Designing a minibinder for citrate lyase holo-[acyl-carrier protein] synthase

The target is citrate lyase holo-[acyl-carrier protein] synthase from Loigolactobacillus rennini.

Target sequence: MSEQAVLNGPAITLMEMLAARDQRVARQKELLITYPQTSLISVTLRVPGPVKTGTQIHGVFKQLLADLLTQFKATLVFHEAQQLATGDLAFLVVTQPPRQLKQQLLHYEQQHRFCLLCDFDVVYLAAGQLQQVSRRELGIAPRRCLVCGGDAKVCSRTRKHGIKAVQQAVATIVQGGFS

Starting binder: QELTPEEEERLQEKFEEYRYEYESRKERFYRENGPSGRDDYADKIFEAIDDFYFAFEDELRRR

Folding the sequences together gives this model.
Amino acid sequence: MSEQAVLNGPAITLMEMLAARDQRVARQKELLITYPQTSLISVTLRVPGPVKTGTQIHGVFKQLLADLLTQFKATLVFHEAQQLATGDLAFLVVTQPPRQLKQQLLHYEQQHRFCLLCDFDVVYLAAGQLQQVSRRELGIAPRRCLVCGGDAKVCSRTRKHGIKAVQQAVATIVQGGFS
Amino acid sequence: QELTPEEEERLQEKFEEYRYEYESRKERFYRENGPSGRDDYADKIFEAIDDFYFAFEDELRRR
């Protein structure tokens, strides 16, 4: 029942994580060039510490992805998922406009406790450049801390909670499953 | 747990390394993709770096 049972994957380095983020951006741009006039949903996990993966969290991530594919079936033109040592991720390419799509995803994430661990980024091309719809752009409140419910950035910057407390909050959410 | 002077030096070295990575990646993203979305990208890179820095600090203090 510990965070180690939930996150039993390999420890990775910061350099590996930063390289994975670079590859994510490159793949997003490639897909949006391949599928013009679309928006891309990038789904990633918010896991603290150098262990980013595990059997249980991957299982719940697969259930999330299956539900998202159902939600967006009418407008979906492409999808892929990647099970990386740096974390599970998925891309869904849809024909919906990006701001409307982001608002729909913000509503969706409120309906699933597992989505507290997720980033749903909406990415698109404008004038050949990669753009993202931000929560600030939509005037939406910042993300909540998993431990106390306060502002997540404030809790992180001030070290209000130890890393083990945040990891335990993640494990509890994962053990609750999807739905 | 209180850090030794040697551990304090290791932590400071890690901080400087991570600050360099943050600034260089932020600047490269801006050059390659323009200013739009820069703040969101910068936040994501900072969060990743801060996460690993925090884990490194926690490991040192637990010894």

Every structure and binding outcome described here is a computational prediction, not a measurement.

Round 1. Does changing the binder's F to M at position 29, F to W at 54, A to L at 55 and R to I at 62 reduce binding? Prediction: Yes, greatly. Beforehand, the binder's F54, in its second helix, rests against target R159, G162 and I163, while A55 just brushes G49, P50 and I163. The variant cannot be placed reliably on the target. Larger side chains may crowd this spot, but no single substitution can be blamed.

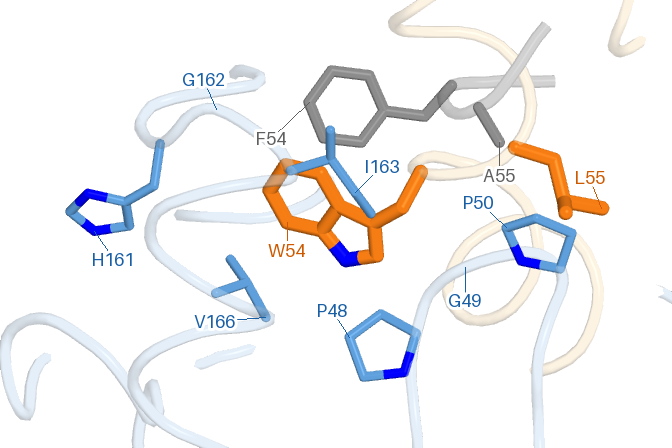
F to W at 54 and A to L at 55 near target P50, G162 and I163, with old side chains gray, new ones orange and target residues blue. In every panel, a dashed line is a polar contact in that particular model; the description keeps to bonds found in a majority of the models.

Round 2. With F to M at position 29, N to D at 33, D to Y at 50 and E to R at 57, is the variant a poorer binder than the working design, still the starting sequence? Prediction: Yes, far poorer. Position 50 gives up a hydrogen bond to target S156 and a salt bridge with R159, lying against R157 instead. The new R57 brings positive charge close to target R159, and binder F54 and D58 lose contact with I163. A new salt bridge from D33 to target K29 apparently cannot compensate.

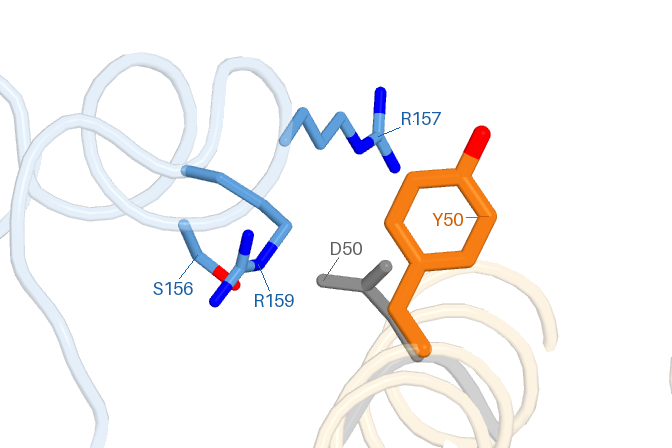
D to Y at 50, with target S156, R157 and R159.

Round 3. How would R to K at position 28 change the interaction with the target? Prediction: It likely wouldn't change it. R28, in the first helix, forms a salt bridge with target D22, whereas lysine makes no lasting contact. The bridge seems dispensable, perhaps because binder R25 also pairs with D22. The working design keeps arginine.

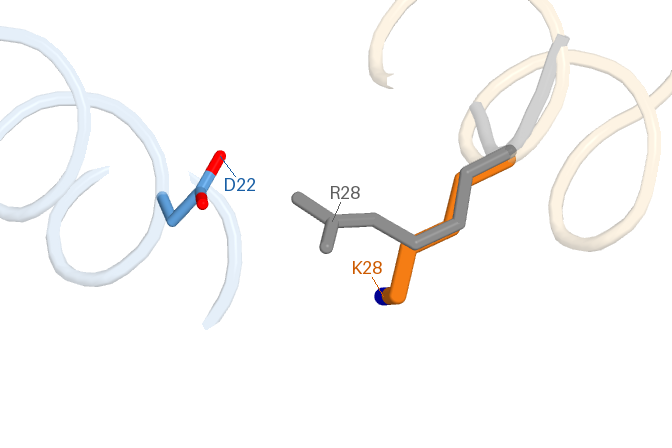
R to K at 28, with target D22.

Round 4. Should F to Y at position 52 be considered a downgrade? Prediction: No, an upgrade. The phenylalanine nestles among target I12, T13, L14, M17, P50 and K52. Tyrosine preserves that packing and adds a hydrogen bond to the backbone of I12. The gain probably comes from a hydroxyl finding a partner while the ring stays seated. Y52 enters the working design.

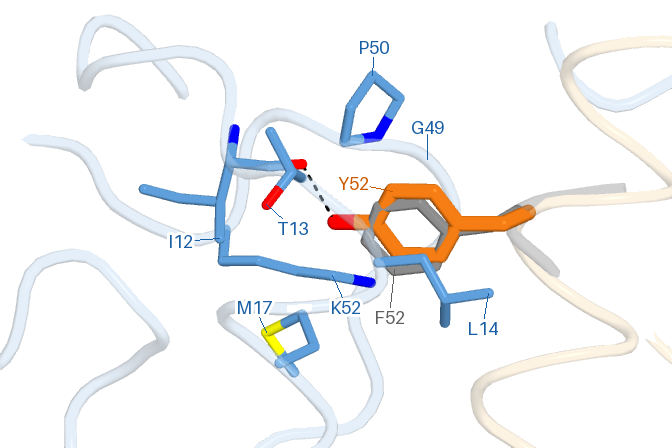
F to Y at 52, with target I12, T13, L14, M17, P50 and K52.

Round 5. Does combining S to Q at position 36, Y to I at 52, A to L at 55 and E to Y at 57 reduce binding? Prediction: Yes, sharply. No dependable bound structure emerges. The substitutions replace the ring at 52, the serine that hydrogen-bonds to target Q131 and the glutamate paired with target R159, and they again enlarge position 55. Any of these could contribute.

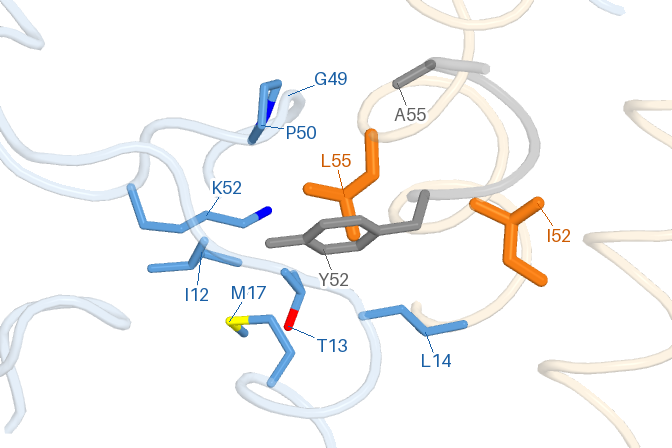
Y to I at 52 and A to L at 55, with target I12, L14, M17 and P50.

Round 6. Is the variant with A to R at position 55 a poorer binder than the working design? Prediction: Yes, much poorer. Alanine only grazes target P50 and I163. Arginine presses against P50, and binder D50 loses its salt bridge with target R159, although new contacts form with V25 and K29. This lone substitution suggests that there is little room at 55, which would also fit the leucine variants.

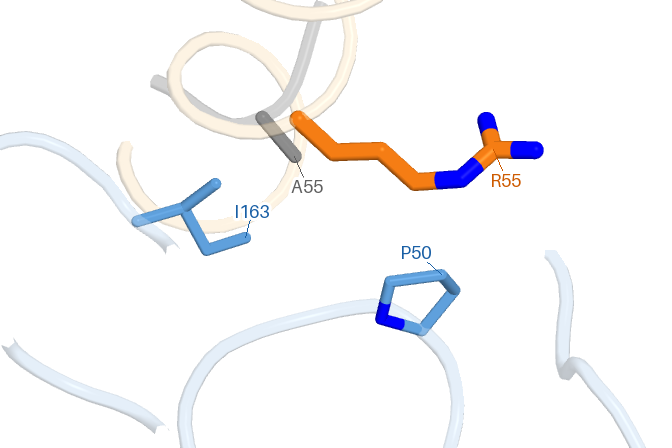
A to R at 55, with target P50 and I163.

Round 7. How would F to Y at position 29 change the interaction? Prediction: It would probably leave it as it is. Phenylalanine hardly reaches target V25, while tyrosine lies against it, as binder Y41 now does too. The hydroxyl gains no hydrogen bond here, and the extra packing brings no clear benefit. F29 stays.

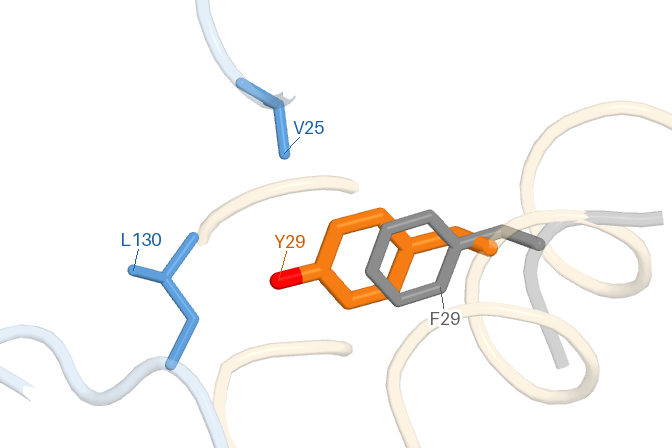
F to Y at 29, with target V25 and L130.

Round 8. Would N to F at position 33 count as a downgrade? Prediction: No, essentially a lateral move. Asparagine skims target K29 and Q129. The ring settles against V25 and L130, and binder G34 and S36 form backbone hydrogen bonds with target L130 and Q132. Meanwhile, the binder's D40, Y41 and K44 lose contacts with target Q132, D22 and D119, respectively. Gains and losses appear to cancel, and N33 remains.

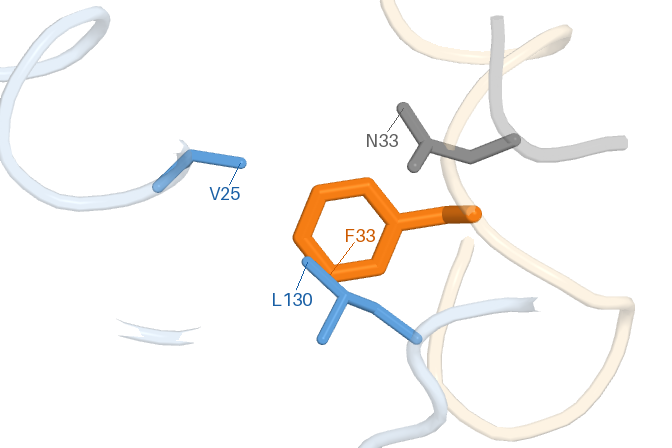
N to F at 33, with target V25 and L130 and the old binder laid onto the new pose.

Round 9. Does changing S to N at position 36, D to N at 40, I to V at 49 and R to K at 62 reduce binding? Prediction: No, it increases it. In the loop between the helices, N40 keeps the contact with target Q132 and adds a hydrogen bond to D121, an acid that plausibly prefers an amide neighbor to another acid. K62 avoids the like-charge approach that arginine made to target K164. Position 36 loses its hydrogen bond to target Q131, but binder R38 now lies against that residue, and N33 bonds to Q129. V49 retains target L14 while releasing L18. The credit cannot be divided, and all four substitutions join the working design.

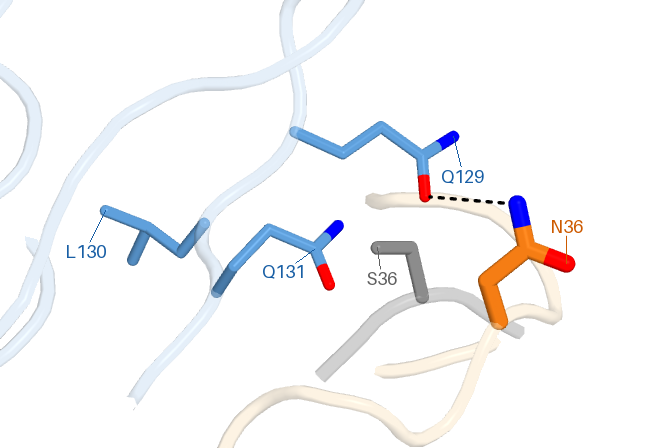
S to N at 36, with target Q129, L130 and Q131.

Round 10. With F to Y at position 29, Y to N at 52, Y to M at 53 and F to Y at 54, is the variant a poorer binder? Prediction: Yes, by a wide margin. N52 packs only against target L14 and bonds to its backbone, abandoning the rest of the tyrosine's pocket. Y54 gains a hydrogen bond to the backbone of target H161, and M53 meets R159, but binder R38 loses its hold on Q131 and Q132. The missing ring at 52 is a likely cause, though it is not tested alone.

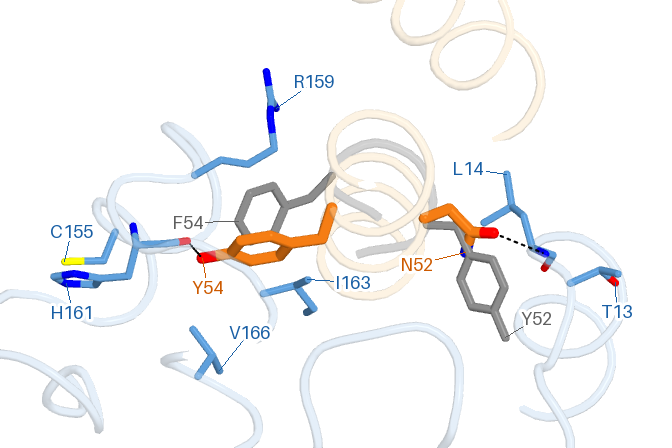
Y to N at 52 and F to Y at 54, with target T13, L14, R159, H161 and I163.

Round 11. How would N to E at position 40 change the interaction? Prediction: It would weaken it. Glutamate touches target Q132 and S134 but lacks the hydrogen bond to D121. The loop's contacts rearrange, with binder R38 leaving target Q131 and D39 pairing with R136. A negative charge near D121 probably fits less well than a neutral hydrogen-bond donor, so N40 is retained.

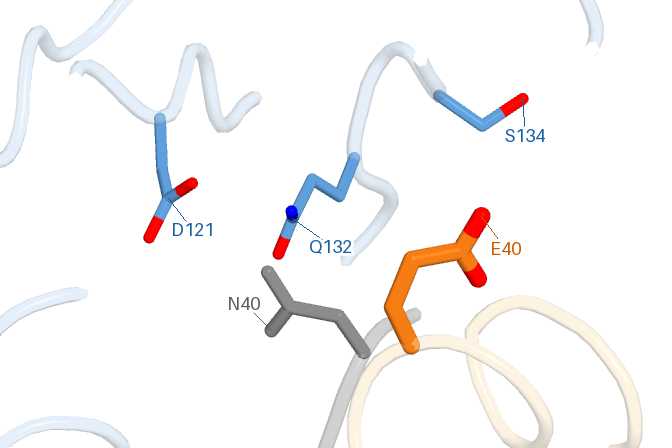
N to E at 40, with target D121, Q132 and S134.

Round 12. Should D to S at position 51 be considered a downgrade? Prediction: Yes, a large one. The aspartate sits against target P48, hydrogen-bonds to the backbone of G49 and forms a salt bridge with K52. Serine makes only glancing contact with P48 and G49. Shorter and uncharged, it seems unable to fasten the second helix to this target loop.

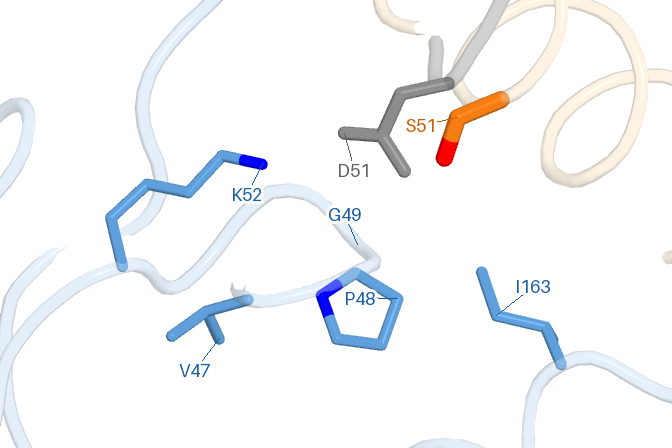
D to S at 51, with target P48, G49 and K52.

Round 13. Does combining Y to R at position 18, A to H at 48, Y to T at 52 and A to L at 55 reduce binding? Prediction: Yes, severely. The variant finds no convincing position on the target. The rings at 18 and 52, both previously against target L14, are gone, and two alanines close to the target become bulky. Lost packing and crowding are both plausible, but cannot be separated.

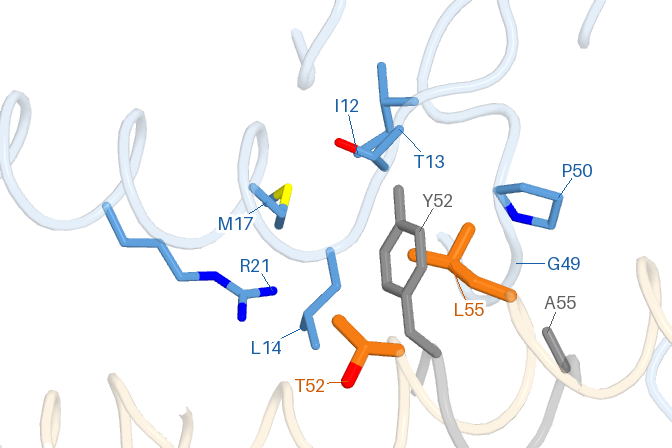
Y to T at 52 and A to L at 55, with target I12, L14, M17 and P50.

Round 14. Is the variant with R to G at position 31 a poorer binder than the working design? Prediction: No, an equivalent binder. Neither residue at this first-helix position engages the target consistently. Binder N33 gains a hydrogen bond to target K29 without evident benefit, and R31 stays.

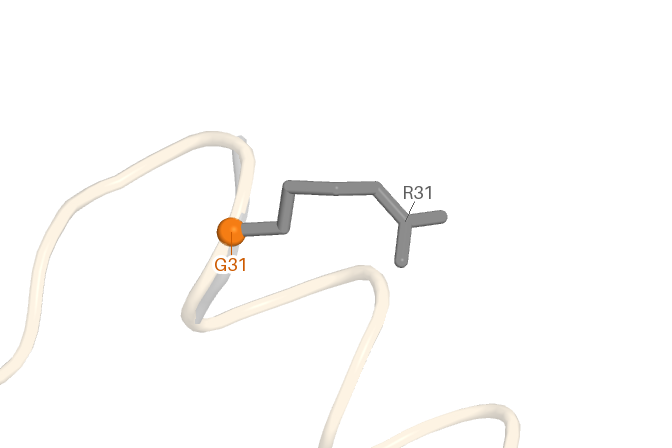
R to G at 31, with no target residue close enough to draw.

Round 15. How would D to Q at position 39 change the interaction? Prediction: It would weaken it. The aspartate only brushes target L130, Q131 and Q132, and glutamine makes no stable contact. Yet binder N33 and R38 lose their backbone hydrogen bonds to target Q129 and Q132, and F29 leaves V25. D39 may help shape the loop so that its neighbors can reach the target.

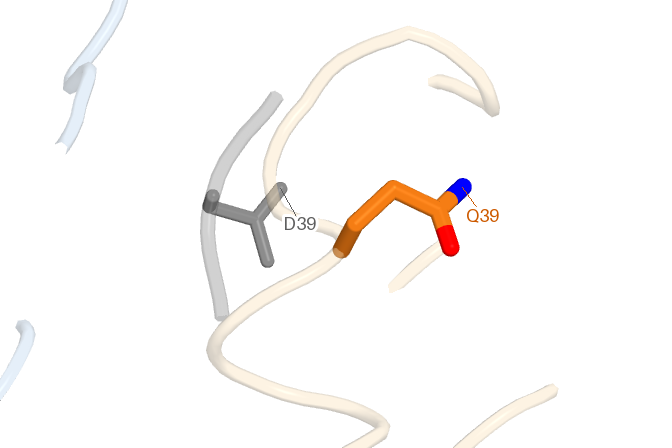
D to Q at 39, with the old binder laid onto the new pose and no target residue close enough to draw.

Round 16. Would E to I at position 32 count as a downgrade? Prediction: No, a sideways step. Neither side chain holds a contact with the target, which probably explains why trading charge for a hydrophobic group matters so little. E32 is kept.

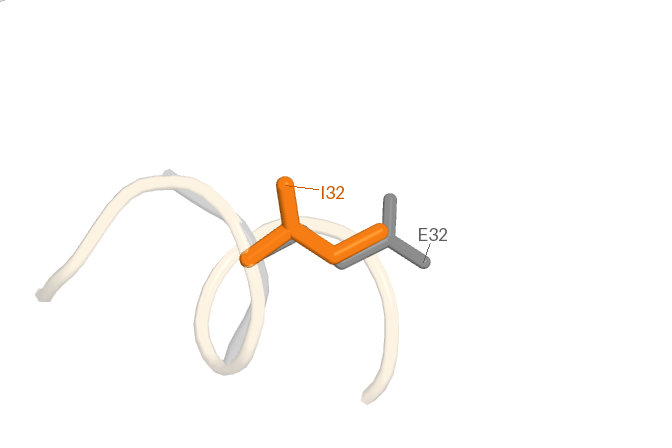
E to I at 32, with no target residue close enough to draw.

The best design overall comes from round 9 and is predicted to bind far better than the start. It carries F to Y at position 52, S to N at 36, D to N at 40, I to V at 49 and R to K at 62.

Final binder: QELTPEEEERLQEKFEEYRYEYESRKERFYRENGPNGRDNYADKIFEAVDDYYFAFEDELRKR

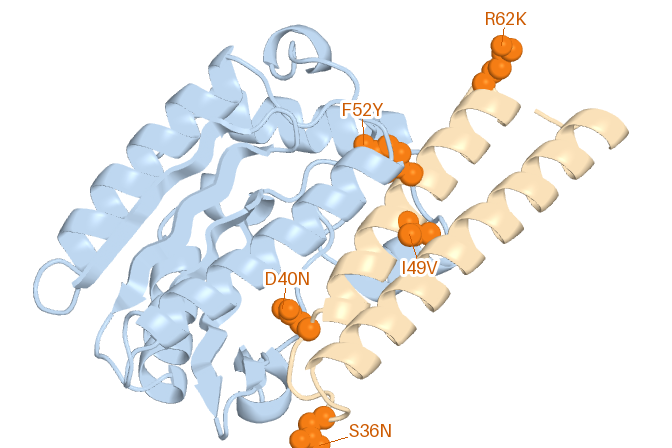
The final complex, with the target pale blue, the binder pale orange and side chains that differ from the start as orange spheres.

For this target, the predictions favor a binder anchored by its second helix. Position 52 wants an aromatic ring against target L14, M17 and P50, preferably tyrosine, which also bonds to the I12 backbone. Position 51 wants aspartate facing target G49 and K52, and position 55 is best left as alanine. In the binder's loop, a neutral amide at 40 suits target D121, and aspartate at 39 appears to support backbone bonding to the target's strand.

The modelled interface also uses binder D50 against target S156 and R159, F54 against I163, K44 against D119 and D121, and Y18, R25, I45 and V49 along target L14 and L18, though none of these is tested alone. The single substitutions at 28, 29, 31, 32 and 33 make little difference. The predictions argue against bulk at 55, serine at 51, glutamate at 40, glutamine at 39 and, less directly, giving up the ring at 52.